# Reading the interface between a minibinder and a viral macro domain

An aspartate juts from a helix of the target, a macro domain-containing protein from Phapecoctavirus, and faces both positive and negative side chains on a 63-residue minibinder. Every structure and every effect on binding described here is computed rather than measured.

Target sequence: MLKMKTGNLIDAAKTGEVTVIAHCCNCMCNMGAGIAPQIKYAFPYAYEADLATGAGNQKKLGSFSLGEPEDYPNPMVYNLYGQYRYGYNSKGRQLDYDALYDALAAMAMDLHNYDKGDQPAHKIGLPMIGAGHAGGNWAIIEVMIKETLVKAGHDVTIYKL

Starting binder: SRKRVERDMSLLEKVAEAERGDPEALREFFEESRELFYDPKLTPEEAEELRRYNEELKERFLR

In silico complex, binder last:
Amino acid sequence: MLKMKTGNLIDAAKTGEVTVIAHCCNCMCNMGAGIAPQIKYAFPYAYEADLATGAGNQKKLGSFSLGEPEDYPNPMVYNLYGQYRYGYNSKGRQLDYDALYDALAAMAMDLHNYDKGDQPAHKIGLPMIGAGHAGGNWAIIEVMIKETLVKAGHDVTIYKL
Amino acid sequence: SRKRVERDMSLLEKVAEAERGDPEALREFFEESRELFYDPKLTPEEAEELRRYNEELKERFLR
Repeated sequence: MLKMKTGNLIDAAKTGEVTVIAHCCNCMCNMGAGIAPQIKYAFPYAYEADLATGAGNQKKLGSFSLGEPEDYPNPMVYNLYGQYRYGYNSKGRQLDYDALYDALAAMAMDLHNYDKGDQPAHKIGLPMIGAGHAGGNWAIIEVMIKETLVKAGHDVTIYKL
Repeated sequence: SRKRVERDMSLLEKVAEAERGDPEALREFFEESRELFYDPKLTPEEAEELRRYNEELKERFLR
């Protein structure tokens, strides 16, 4: 199921309202725009996981890295590599729709490695992923989320401020 | 590749269906979806197929 909620994703993750979060990440290990600075500050293990993948590797496009917490209620954080750079590209946006789709699909499958037996096993919170500084169209991205995370059986809440 | 063309065509149709009855949202969507035709992973034939399908959807949903 996919639903929308007015609220702060970081707060929801800190309280355990959601147990898994994801964001659109560049391949340059720069968490400096959009929600990324807040994720870096609140959940530094997410940035550590990103750093471990290496900056500037185009092969990261369409994949993810995973920040795993040590303690509840801290969330699992998926860094979804849906854009190569931060800033502007020759297409007028940084978001690579195919890469974001592939990363979401990979996350959907990877999450089942952490299932706890109950269904739905995970409470996923997302920002309006890819639609901010990356320049993506939310109508397209919402359908991509439905076709990947929701079709894989995950519950998803989109947090909009 | 053929898999990506089919995925993109399905995605275009599903977005248009979701925005049915909102002509402003549909016009914005069809303008932005044109960028799918410039993917360097597509052959010229695949890009033309997507462009043609996008125009068919636009005509169906905005007329």

That aspartate is the target's D98. Together with nearby D102, it forms salt bridges with the binder's R4 and R7, while the binder's D8 and D39 bring like charges close to D98. The binder's L11, V15 and F29 cover a nonpolar patch made of target A139, I140, V143 and M144. On binder helix 2, E32, E35 and L36 meet target N137, R93 and Y97, respectively.

Each mutant is made from, and compared with, the parent sequence, meaning the best design so far.

## 1. K41->L

Is K41->L predicted to help or harm binding? Harm, so the parent sequence stays. The binder's K41 lies in a loop with no lasting target contact, yet the leucine mutant cannot be placed reliably on the target. The contacts do not explain this loss.

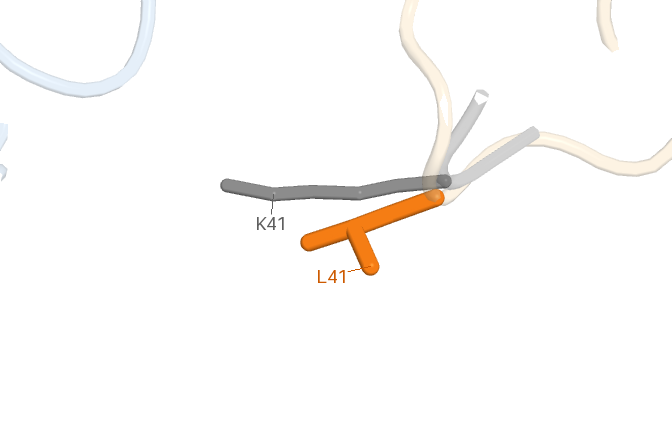
K41->L is laid onto the parent's pose, old side chain gray and new one orange, with no target residue (blue in these close-ups) near enough to draw. Dashes in these pictures mark polar contacts in a single prediction; the text counts only contacts that most of the models share.

## 2. R4->H, V15->I and E32->D

If the binder carries R4->H, V15->I and E32->D, does predicted binding strengthen? No, it weakens. In the parent sequence, R4 pairs with target D98 and D102, V15 rests on the nonpolar patch, and E32 hydrogen-bonds to target N137. The mutant has no dependable pose. Lost charge, added bulk and shortened reach are all plausible causes.

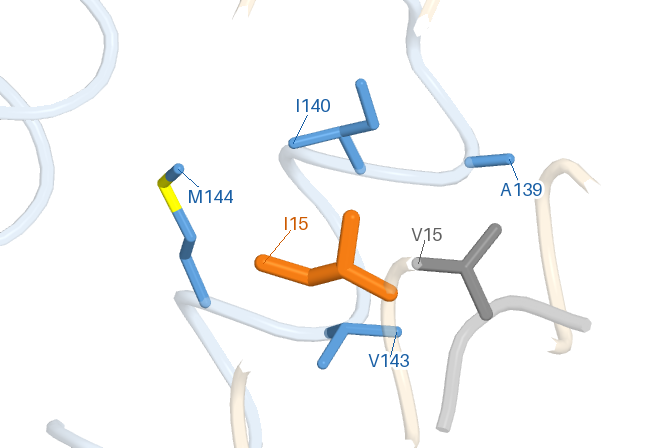
V15->I is shown with target A139, I140, V143 and M144.

## 3. K3->R, A18->E and E19->Y

Where does the mutant with K3->R, A18->E and E19->Y land relative to the parent sequence? Far above it in the predictions, and all three helix 1 edits carry forward.

E18 forms a salt bridge with target K146 that alanine cannot offer, despite lying near target E142. Y19 lies against target A139, which the glutamate only grazes, and a ring plausibly suits that nonpolar surface better. Position 3 has no firm contact either way. Elsewhere, binder F29 reaches target A139 and binder E35 hydrogen-bonds to target Y97. No single edit can claim the gain.

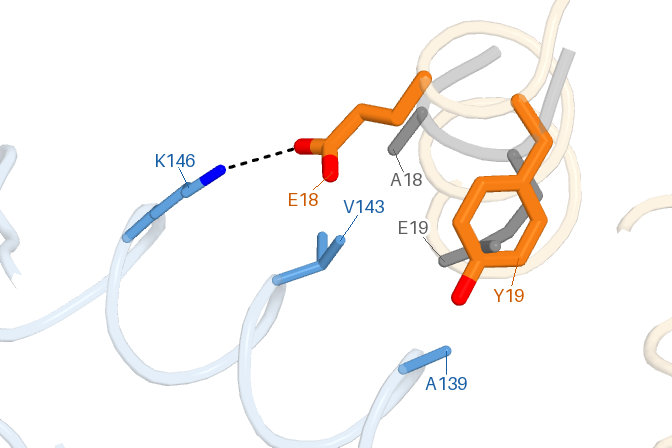
A18->E and E19->Y are shown with target A139, V143 and K146.

## 4. R7->H, E18->K and Y19->F

Do R7->H, E18->K and Y19->F help or harm predicted binding? They harm it severely, leaving no trustworthy pose. The parent's R7 bridges target D98 and D102 and leans on target Y101, a job that a short, mostly neutral histidine probably cannot do. Lysine at 18 may also repel target K146, and position 19 loses its hydroxyl.

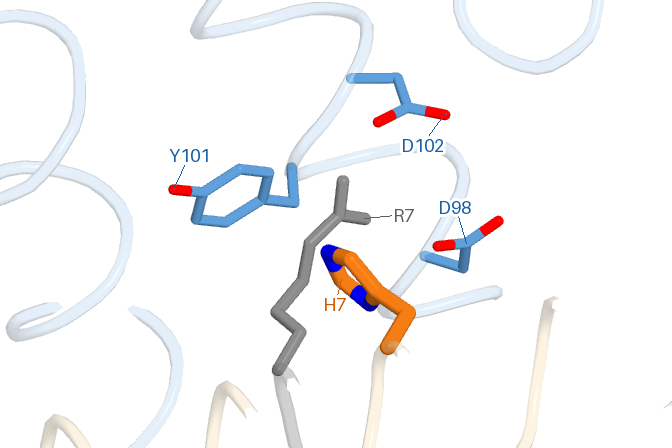
R7->H is shown with target D98, Y101 and D102.

## 5. R4->W and D39->E

With R4->W and D39->E, is binding expected to get stronger? No, it is expected to weaken. W4 touches target D98 as arginine does, but without a complementary charge. In the binder's loop, E39 turns a glancing contact with target R93 into a salt bridge. Meanwhile, binder E35 loses its own bridge to R93 and its hydrogen bond to target Y97, so the new pairing may merely displace an old one.

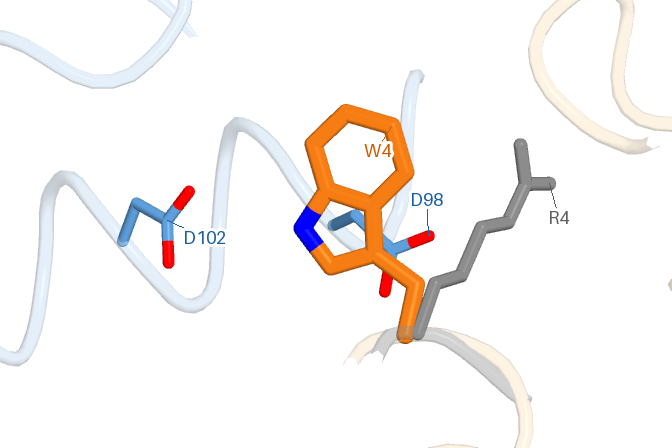
R4->W is shown with target D98 and D102.

## 6. R7->E, K14->R and Y19->F

Where do R7->E, K14->R and Y19->F put the binder? Far below the parent sequence in predicted binding, with its placement uncertain. Position 14, paired with target E147 in the parent, stays positive, and position 19 stays aromatic. The likeliest culprit is R7->E, which would point an acid at target D98 and D102, although the edit is not tested alone.

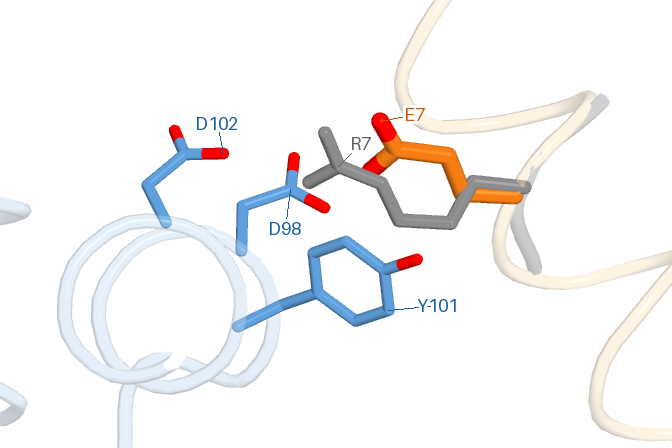
R7->E is laid onto the parent's pose beside target D98, Y101 and D102.

## 7. K14->A and A25->R

Are K14->A and A25->R predicted to help or harm? They help, and both join the parent sequence. On helix 1, alanine keeps the contact with target V143, giving up lysine's salt bridge to target E147 but also its proximity to the positive target K151. Position 25, on helix 2, has no stable contact before or after.

Binder R7 gains a hydrogen bond to the backbone of target D98, and binder D39 pairs with target R93. Less repulsion or a small reseating could account for the gain.

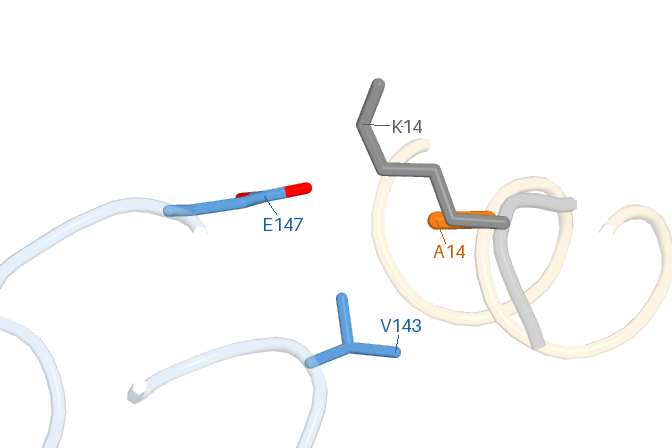
K14->A is shown with target V143 and E147.

## 8. R4->S and K41->F

If the binder takes on R4->S and K41->F, does modelled binding tighten? No, it loosens. Serine hardly reaches target D98, on which arginine rests. The parent's K41 by now has a salt bridge to target D96, and phenylalanine can lie against that acid but cannot match its charge. Both edits remove positive charge beside an acidic surface, which may be the cost.

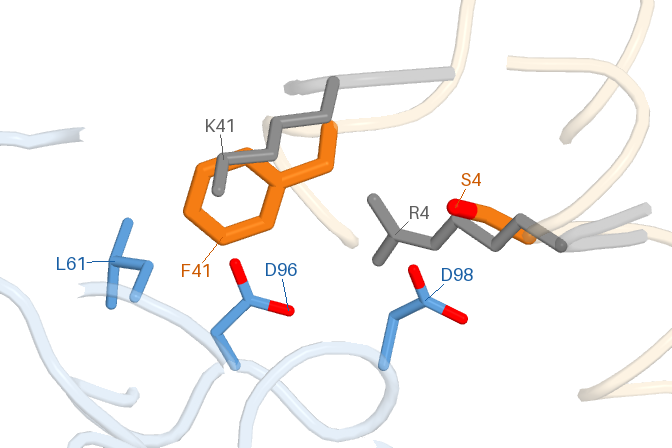
K41->F and R4->S are shown with target L61, D96 and D98.

## 9. E18->Q and L36->K

How does the mutant with E18->Q and L36->K rank against the parent sequence? Far below it by prediction, with no convincing bound arrangement. The parent's L36, on helix 2, nestles against target Y97 and I140, where burying a charged lysine would probably be costly. Glutamine at 18 also gives up the charge that pairs with target K146.

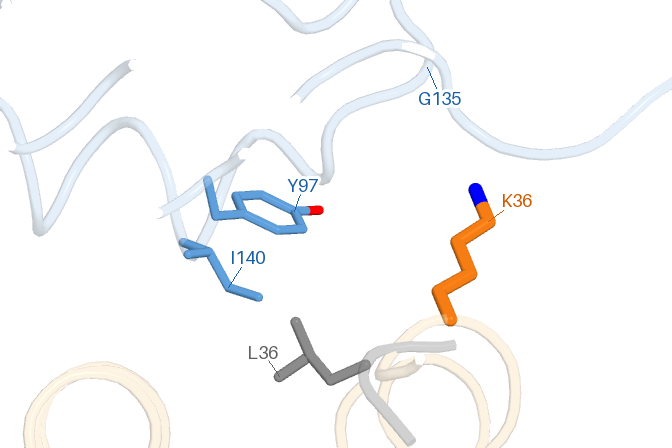
L36->K is laid onto the parent's pose beside target Y97, G135 and I140.

## 10. E56->R

Does E56->R help or harm computed binding? It helps, and the edit is kept. Neither side chain at this helix 3 position holds on to the target, though binder R7 now also presses against target D98. A more positive binder might suit the acidic site, but direct contacts at position 56 offer no explanation.

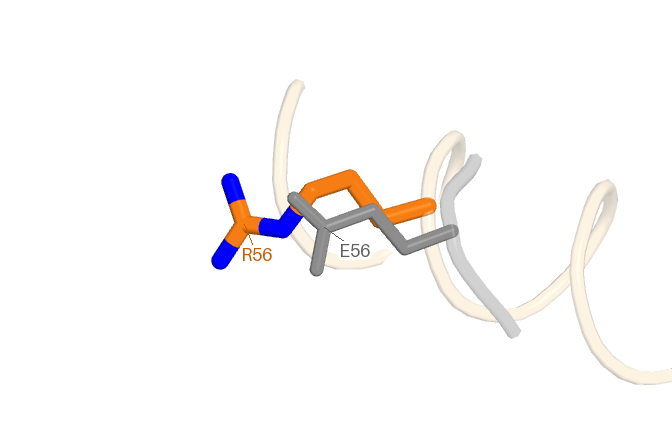
E56->R is shown with no target residue close enough to draw.

## 11. L11->V and E35->L

Would L11->V and E35->L strengthen predicted binding? No, they weaken it sharply, and no reliable pose emerges. The parent's L11 reaches from helix 1 to target Y101, I140 and M144, and the shorter valine may leave a gap there. On helix 2, leucine cannot reproduce E35's salt bridge to target R93. Either change could matter.

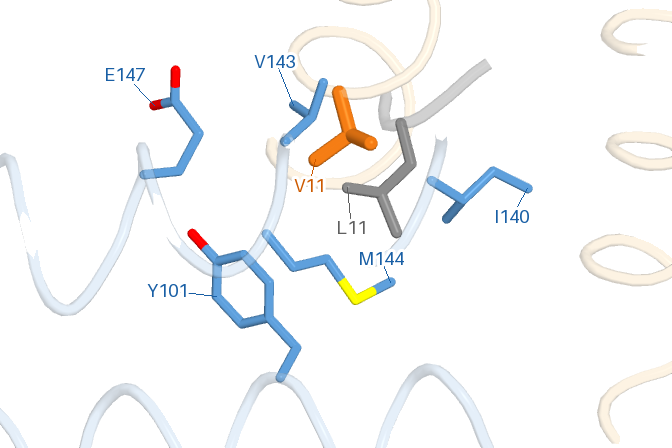
L11->V is shown with target Y101, I140, V143, M144 and E147.

## 12. D8->Y and N54->H

Where does the mutant with D8->Y and N54->H land? Above the parent sequence in the predictions, so it becomes the new parent. On helix 1, D8 only brushes target Y97, whereas Y8 settles against it. The edit also removes an acid from an acidic neighbourhood. Position 54, on helix 3, makes no sustained contact, so Y8 is the likelier contributor, though this is an inference.

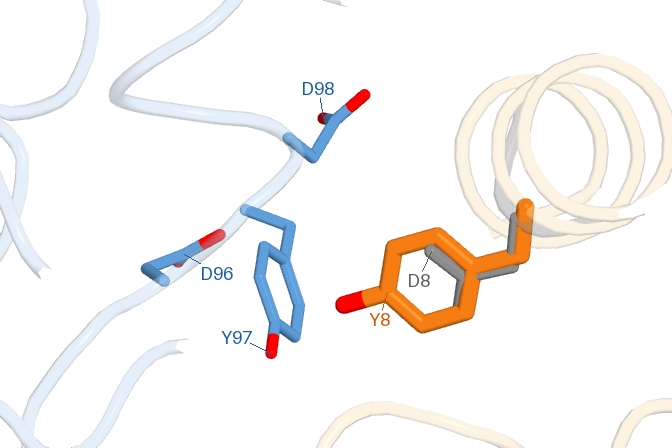
D8->Y is shown with target D96, Y97 and D98.

## 13. Y8->F and E18->Q

Do Y8->F and E18->Q help or harm? Neither, really: predicted binding is about level, and the parent sequence stays. F8 still lies on target Y97, suggesting that the hydroxyl is dispensable. Q18 hydrogen-bonds to target E142 and K146, replacing glutamate's mix of repulsion and attraction. This tolerance points to L36->K as the main trouble in mutant 9.

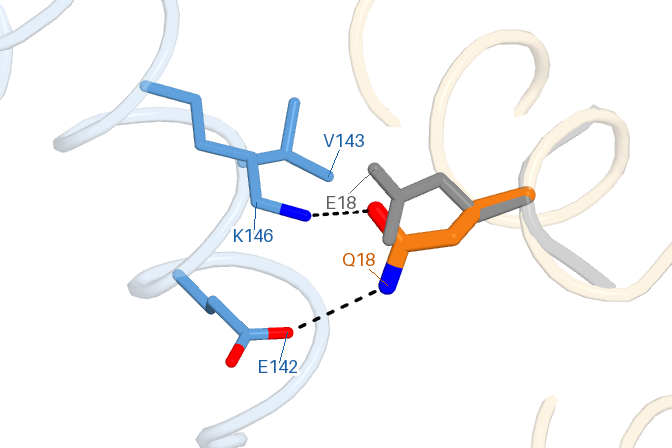
E18->Q is shown with target E142, V143 and K146.

## 14. F29->Y and K41->L

If the binder carries F29->Y and K41->L, is its grip expected to strengthen? No, it is expected to weaken. F29, on helix 2, covers target A139 and I140, but tyrosine scarcely meets them, perhaps because its hydroxyl suits the nonpolar patch poorly. L41 forfeits the salt bridge to target D96, and binder A14 slips off target V143.

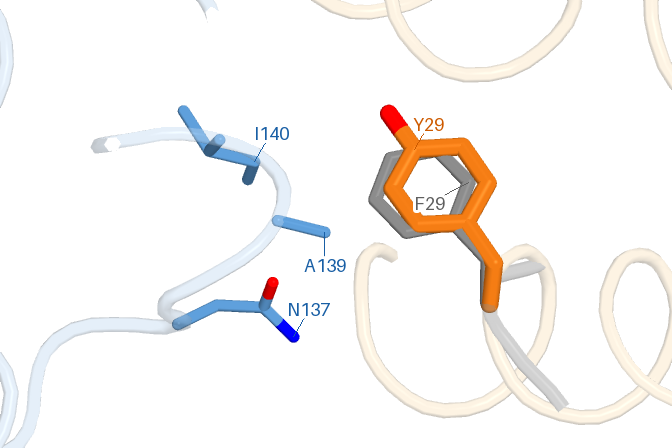
F29->Y is shown with target N137, A139 and I140.

## 15. R3->E and E35->L

Where do R3->E and E35->L leave predicted binding? Below that of the parent sequence. R3 now pairs with target D98 and D102 in the parent, while glutamate there finds no regular partner. L35 only skims target R93, and binder D39 loses its bridge to that arginine as well. Binder R4 picks up a salt bridge to target D98, apparently too little to compensate.

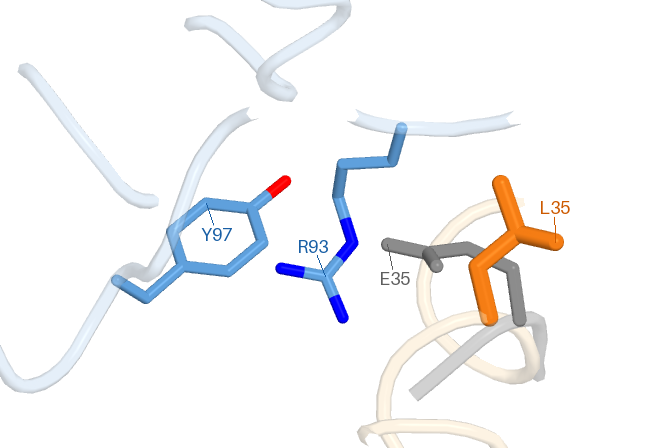
E35->L is shown with target R93 and Y97.

## 16. F37->L

Is F37->L a help or a harm to modelled binding? Neither, and the parent sequence stands. This helix 2 position has no persistent target contact with either side chain. Other contacts shift, with binder R4 gaining a bridge to target D98 and binder D39 losing one to target R93, but the changes seem to balance.

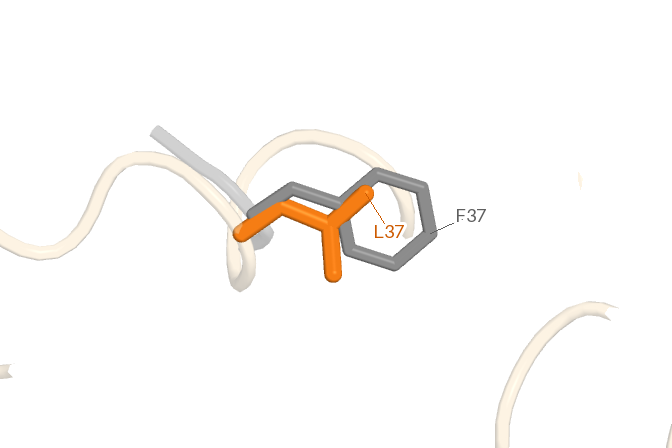
F37->L is shown with no target residue close enough to draw.

## 17. R4->T, Y38->Q and D39->T

Would R4->T, Y38->Q and D39->T make predicted binding stronger? No, weaker. T4 hydrogen-bonds to target D98 but lacks arginine's salt bridge to target D96, and T39 gives up the bridge to target R93. Position 38, on helix 2, engages the target in neither form. Neutral polar groups seem poor substitutes for these charges, even though binder K41 gains a bridge to D98.

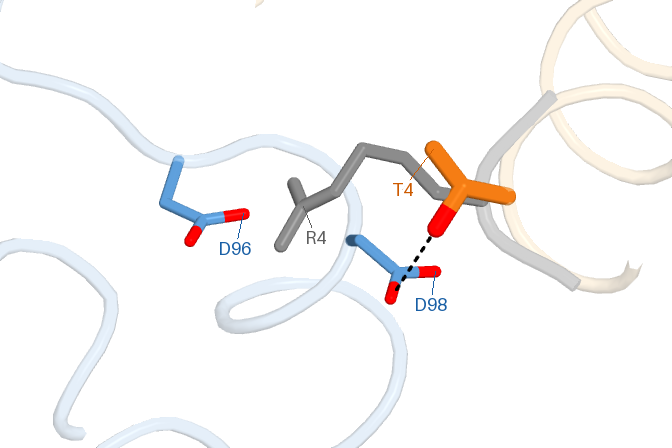
R4->T is shown with target D96 and D98.

## 18. L11->N, F37->Y and K41->Y

Where does the mutant with L11->N, F37->Y and K41->Y stand? Below the parent sequence, as computed. The polar N11 keeps leucine's contact with target I140 but loses target Y101 and M144. Y41 only grazes target D96, lysine's salt-bridge partner, and position 37 remains unengaged. Thinner nonpolar packing and the lost charge pair may share the blame.

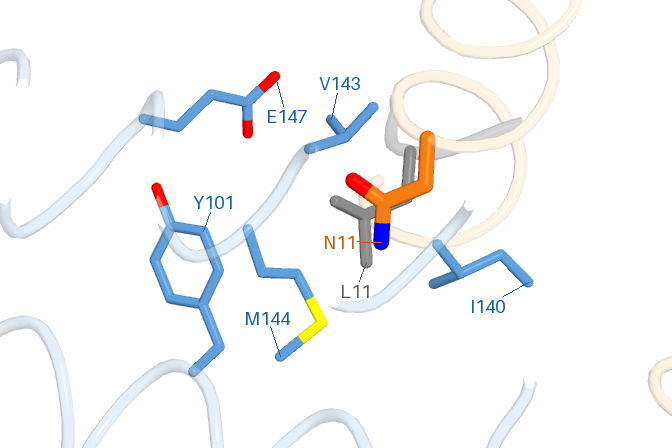
L11->N is shown with target Y101, I140, V143, M144 and E147.

## 19. V15->I and Y38->L

Do V15->I and Y38->L help or harm predicted binding? They harm it. I15 keeps target I140 and V143 but loses target A139, while binder L11, A14 and Y19 come away from target I140, V143 and A139, respectively. The extra carbon may prop helix 1 off the patch, which would also fit mutant 2. Position 38 has no firm contact, but an indirect effect remains possible.

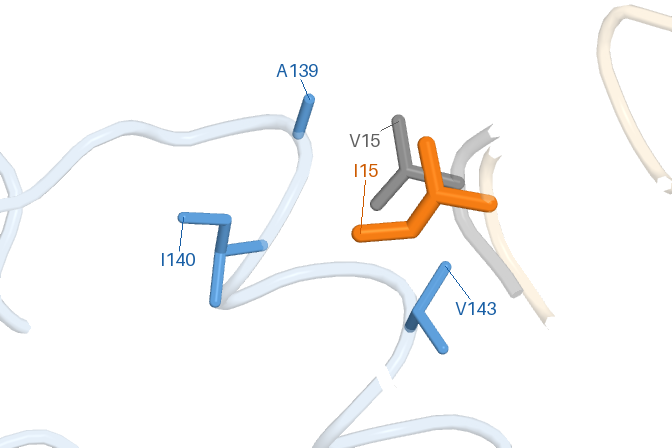
V15->I is shown with target A139, I140 and V143.

## What this target wants from a binder

The best design overall is mutant 12, predicted to bind far better than the start. It carries K3->R, D8->Y, K14->A, A18->E, E19->Y, A25->R, N54->H and E56->R.

Final binder: SRRRVERYMSLLEAVAEEYRGDPERLREFFEESRELFYDPKLTPEEAEELRRYHERLKERFLR

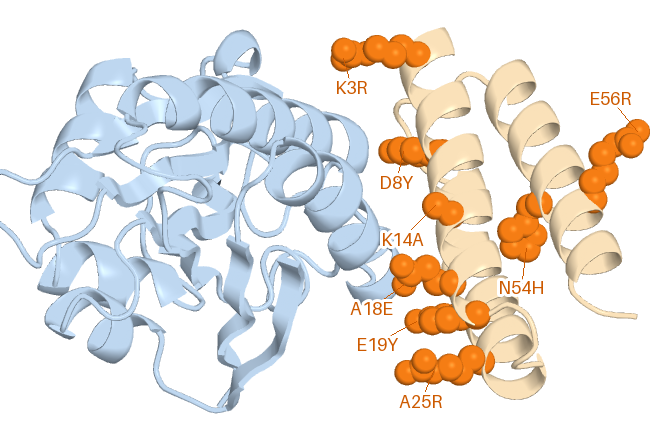
The whole final complex shows the target in pale blue and the binder in pale orange, with side chains that differ from the start as orange spheres.

The final interface is modelled with confidence, although most positions are judged from edits made in groups. The predictions favor long, positive side chains at binder positions 3, 4, 7 and 41, facing the target's acidic D96, D98 and D102. They favor acids at binder positions 35 and 39, opposite target R93, and accept glutamate or glutamine at 18, beside target K146. Binder E32 supplies a hydrogen bond to target N137.

On the nonpolar surface, the predictions favor a close fit: binder L11, a small A14, V15, Y19 and F29 across target A139, I140, V143 and M144, with binder L36 and an aromatic ring at position 8 against target Y97.

They disfavor mutants that neutralize or reverse the charges facing the target's aspartates or R93, shorten binder L11, enlarge V15, add a hydroxyl to F29 or put a charge in place of L36.